Student: The target is DNA gyrase inhibitory protein from Gammaproteobacteria. Its site offers two strand edges and a helix beside an aromatic patch.

Target sequence: MNYEIKQEEKRTVAGFHLVGPWEQTVKKGFEQLMMWVDSKNIVPKEWVAVYYDNPDETPAEKLRCDTVVTVPGYFTLPENSEGVILTEITGGQYAVAGSSCSR

Starting minibinder: MTERELVELIRELMADFGAELGAPAATIAVVPEDEDDDDDDEVRVELIFPDGVSPEDIVAREEAAARKLRELLRRR

How do they meet?

Tutor: Each binder strand pairs with a target strand, one around Ala49 and the other around Ala97, with binder helices packed alongside. All structures and binding effects here are computed predictions, not laboratory measurements.

Student: Round one is Glu3Gln + Val45Leu. What happens?

Tutor: Glu3, in the first helix, sits near target Asp38; Val45, in the second strand, pairs with target Ser99. Predicted affinity rises, making this the incumbent. Gln3 rests against target Trp47, and Leu45 keeps the backbone pairing. Relieving repulsion between acids may help, though neither mutation is tested alone.

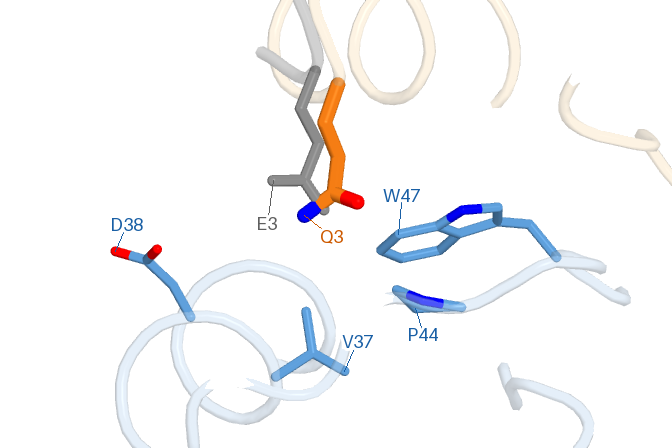
Glu3Gln near target Asp38 and Trp47, with the old side chain gray, the new orange and target residues blue. Throughout, dashed lines are the polar contacts of just the one model drawn; only those that persist from model to model count as bonds in the text.

Student: What about Pro24His + Glu62Phe?

Tutor: Loop residue Pro24 touches target Tyr51, and Glu62, in the second helix, touches target Ala97. The variant is a far poorer predicted binder and is dropped. It has no reliable placement, so contacts cannot explain why.

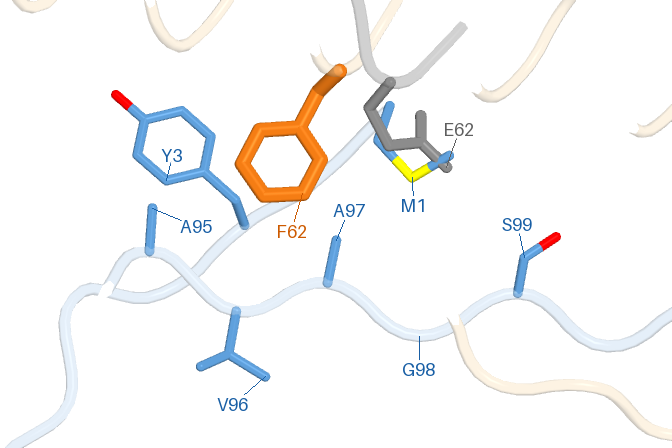
Glu62Phe near target Ala97, Gly98 and Ser99.

Student: And Glu62Tyr alone, changing that same contact with target Ala97?

Tutor: Predicted affinity falls sharply. Tyr62 still meets Ala97, but the first helix loses contacts with target Lys27, Phe30 and Tyr51. Accommodating the ring may shift the binder.

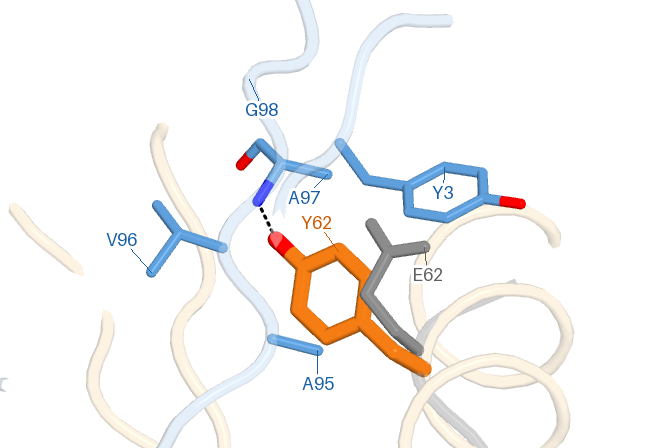
Glu62Tyr near target Ala97, with the old binder laid onto the new pose.

Student: What does Val59Glu do?

Tutor: Val59, in the second helix, lies against target Met1 and Tyr3. The mutation is predicted to be neutral and is not kept. Glu59 only grazes them, while binder Arg11 gains a salt bridge to target Glu31, possibly compensating.

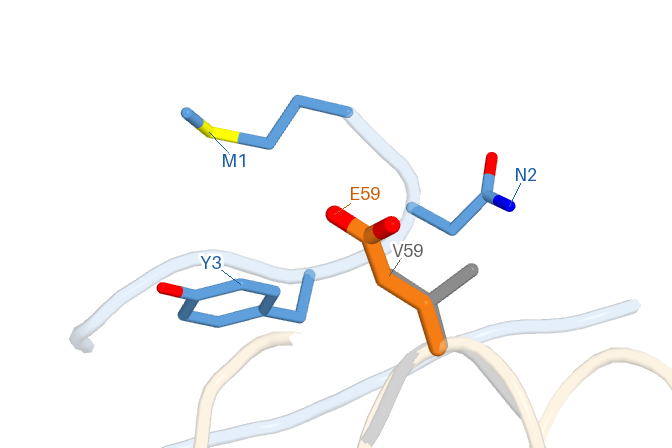
Val59Glu beside target Met1, Asn2 and Tyr3.

Student: How about Ala25Gly + Ile28Val?

Tutor: Loop residue Ala25 bonds to target Tyr51's backbone; Ile28, in the first strand, contacts target Glu46 and Val48. Predicted affinity holds level, so the incumbent stays. Gly25 keeps its bond, while binder Ala26, Val28 and Val30 pair with target Tyr51, Ala49 and Trp47. The strand apparently tolerates sliding by one residue.

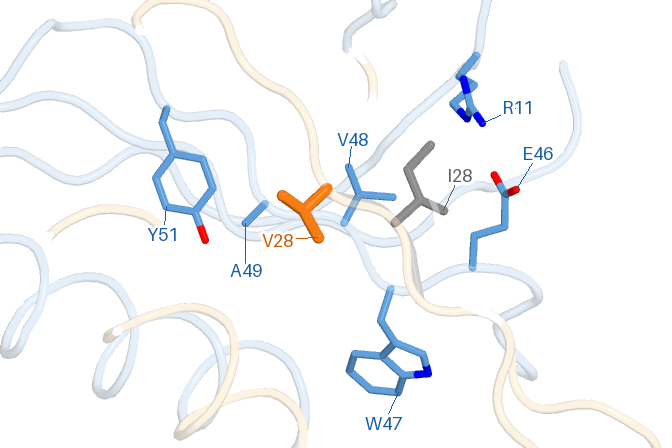
Ile28Val near target Val48, Ala49 and Tyr51.

Student: Round six is Met14Ile + Glu46Phe.

Tutor: Met14, in the first helix, touches target Phe30 and Ala49 and hydrogen-bonds to Tyr51. Binder Glu46, in the second strand, contacts target Val96 near acidic Glu8. By the model, the pair is much less likely to bind. No trustworthy pose emerges, and the blame cannot be divided.

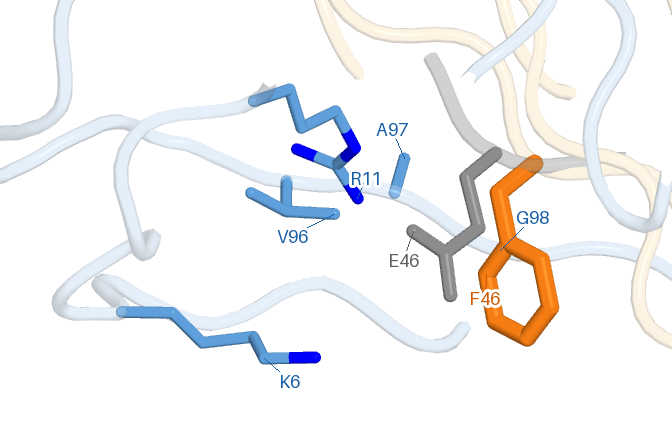
Glu46Phe near target Lys6, Arg11 and Val96, with the variant laid onto the earlier pose.

Student: What about Arg11Ala + Ala29Ile?

Tutor: Binder Arg11, in the first helix, leans on target Lys27 and Phe30; Ala29, in the first strand, pairs with target Trp47. This is a better predicted binder and becomes the incumbent. Ala11 still touches Lys27, and Ile29 skims target Glu46 and Trp47. Removing a positive charge beside lysine could help, as could isoleucine's preference for strands, but their effects are not separated.

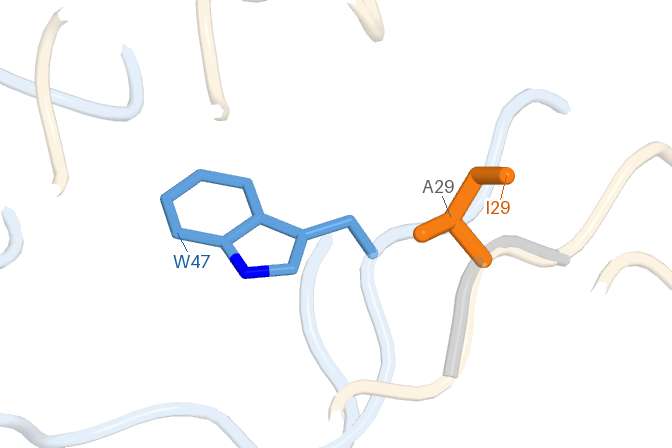
Ala29Ile beside target Trp47.

Student: And Asp41Ser + Arg76Tyr?

Tutor: Both loop residues engage target Arg103, Asp41 through a salt bridge and Arg76 through a backbone hydrogen bond. The pair is predicted to be neutral and is set aside. Ser41 loses the bridge while Tyr76 keeps the bond, suggesting that this bridge is dispensable.

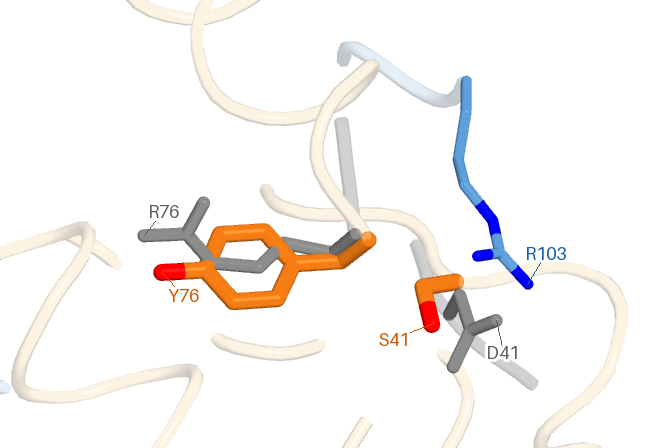
Asp41Ser + Arg76Tyr around target Arg103.

Student: How does Val59Glu fare on this incumbent?

Tutor: Here Val59 has no steady target partner. Predicted affinity is again essentially unchanged, and valine stays. Glu59 brushes target Met1 and Tyr3, consistent with a peripheral position.

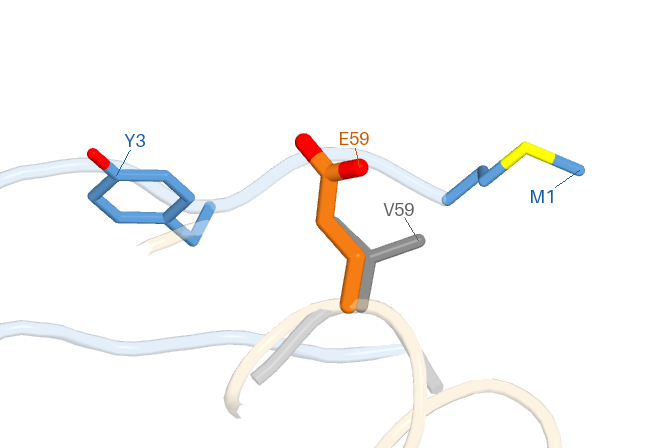
Val59Glu near target Met1 and Tyr3.

Student: Round ten is Val7Ile + Glu62Phe.

Tutor: Val7, in the first helix, nestles against target Phe30, Met34 and Trp47. Glu62 now touches target Ala97 and Gly98 and hydrogen-bonds to Ser99. The combination is predicted to be strongly deleterious. Ile7 loses Phe30, and Phe62 reaches target Met1 but gives up the hydrogen bond. Either mutation could be responsible.

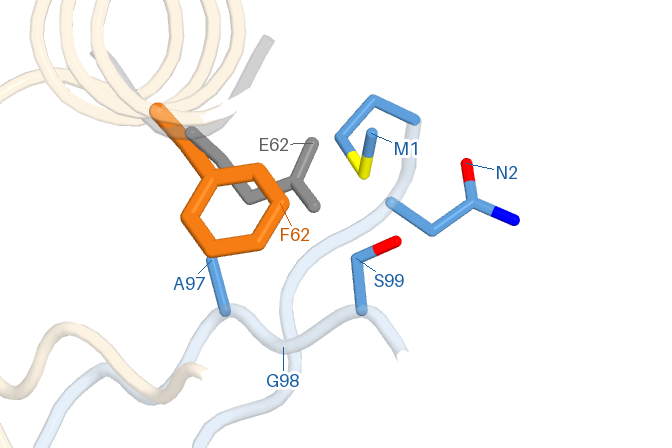
Glu62Phe among target Met1, Ala97, Gly98 and Ser99.

Student: And Glu62Tyr, starting from those same glutamate contacts?

Tutor: It is a poorer predicted binder. Tyr62 preserves the packing and hydrogen-bonds to target Ser99, including its backbone, so the contacts alone do not explain the decline.

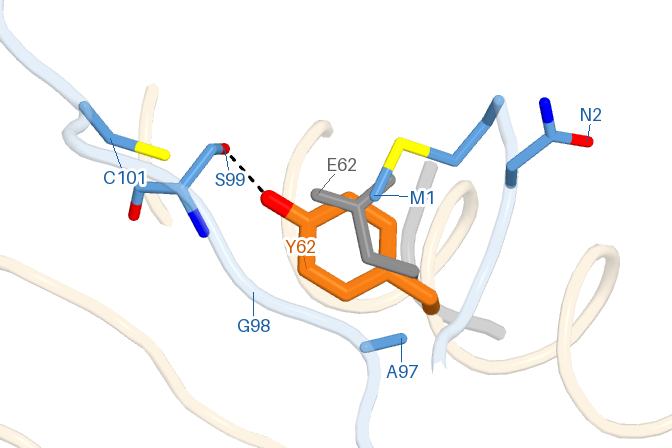
Glu62Tyr near target Ala97, Gly98 and Ser99.

Student: What does Leu69Ala do?

Tutor: Leu69, in the second helix, rests on target Cys101. Predicted affinity rises, giving a new incumbent. Ala69 retains that contact, while binder Met14, Phe17 and Leu21 gain contacts with target Val48, Tyr51 and Trp22, respectively. A smaller side chain may let the whole binder settle more snugly.

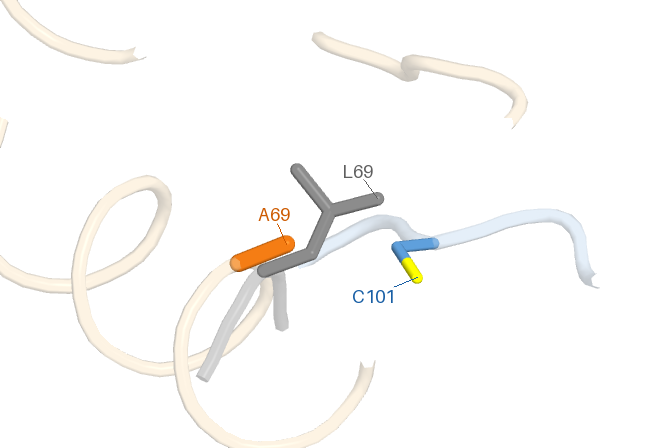
Leu69Ala beside target Cys101.

Student: With Ala69 in place, what about Glu62Tyr?

Tutor: Glu62 still contacts target Ala97, Gly98 and Ser99. The variant is far less likely to bind, by the model. Tyr62 keeps those partners and adds target Met1, but binder Leu21 loses target Trp22, Tyr51 and Pro55. Across these rounds, aromatic bulk or lost charge seems a likelier problem than hydrogen bonding.

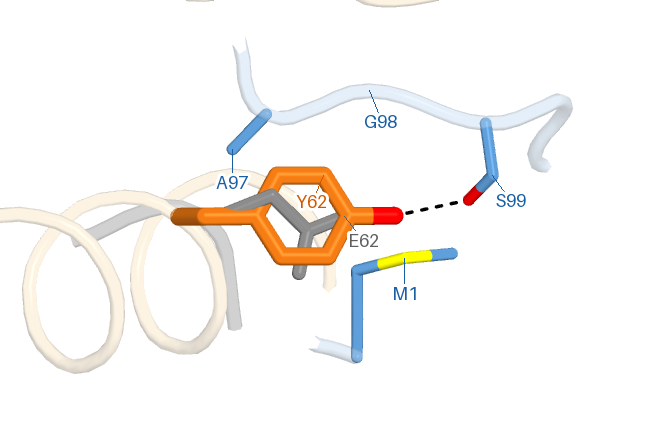
Glu62Tyr near target Met1, Ala97 and Ser99.

Student: Next is Ala23Arg + Leu47Val.

Tutor: Loop residue Ala23 lightly touches target Asp53, Asn54 and Pro55; Leu47, in the second strand, pairs with target Ala97. Predicted affinity falls. Arg23 grazes only Asn54, and Val47 keeps the pairing, leaving the cause unclear.

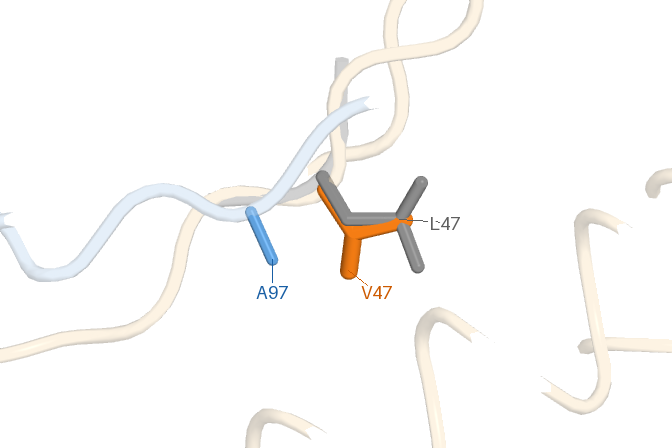
Leu47Val beside target Ala97.

Student: What about Ala23Arg alone, beside that same target loop?

Tutor: It is predicted to be deleterious. Arg23 again hardly reaches target Asn54, and binder Leu21 loses target Trp22, Tyr51 and Pro55. The long, charged side chain may unsettle neighbouring hydrophobic packing.

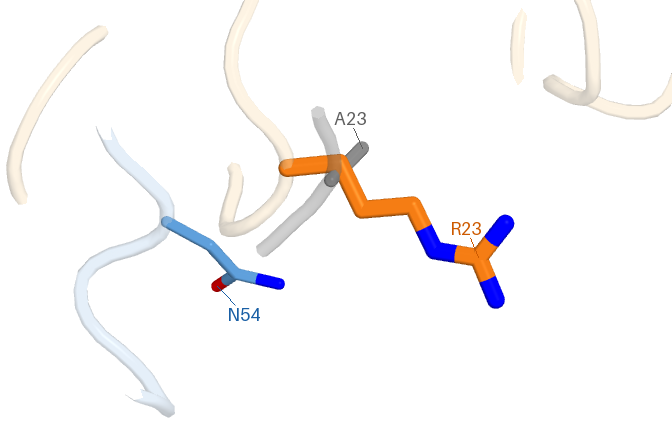
Ala23Arg near target Asn54.

Student: And Leu47Val alone, where leucine pairs with target Ala97?

Tutor: That is also a poorer predicted binder. The backbone bond survives, but binder Leu45 and Ile48 lose contact with target Cys101 and Glu8, respectively. Shorter, beta-branched valine may seat this strand less well.

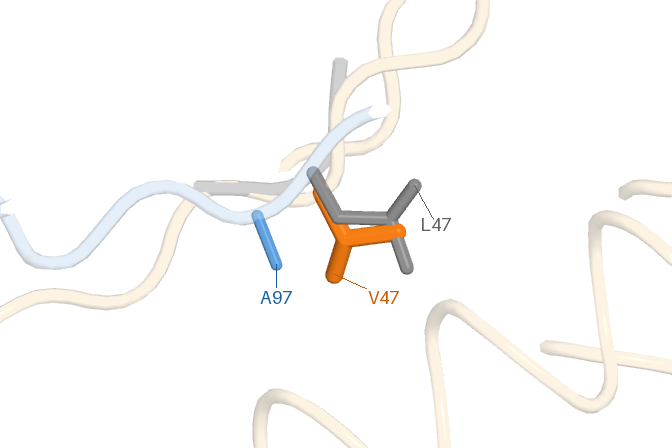
Leu47Val opposite target Ala97.

Student: Which design is best overall?

Tutor: The incumbent carrying Glu3Gln + Arg11Ala + Ala29Ile + Val45Leu + Leu69Ala is a far better predicted binder than the start, with a confidently modelled interface.

Its sequence: MTQRELVELIAELMADFGAELGAPAATIIVVPEDEDDDDDDEVRLELIFPDGVSPEDIVAREEAAARKARELLRRR

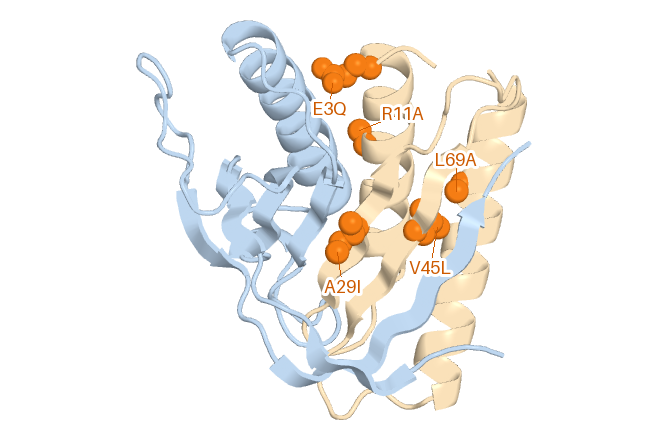
The final complex, with the target pale blue, the binder pale orange and mutated side chains as orange spheres.

Student: So what does this target want?

Tutor: The predictions favor backbone pairing along both edges: binder positions 26, 28 and 30 with target Tyr51, Ala49 and Trp47, and positions 43, 45, 47 and 49 with target Cys101, Ser99, Ala97 and Ala95. Hydrophobic binder residues Val7, Ile10, Met14, Phe17 and Leu21 cover the aromatic patch.

On the binder, they also favor small alanine at 69, alanine over arginine at 23, leucine over valine at 47, and glutamate at 62, where aromatic rings are best avoided. Uncharged residues at 3 and 11, facing target Asp38 and Lys27, look useful too, though that evidence comes only from paired mutations.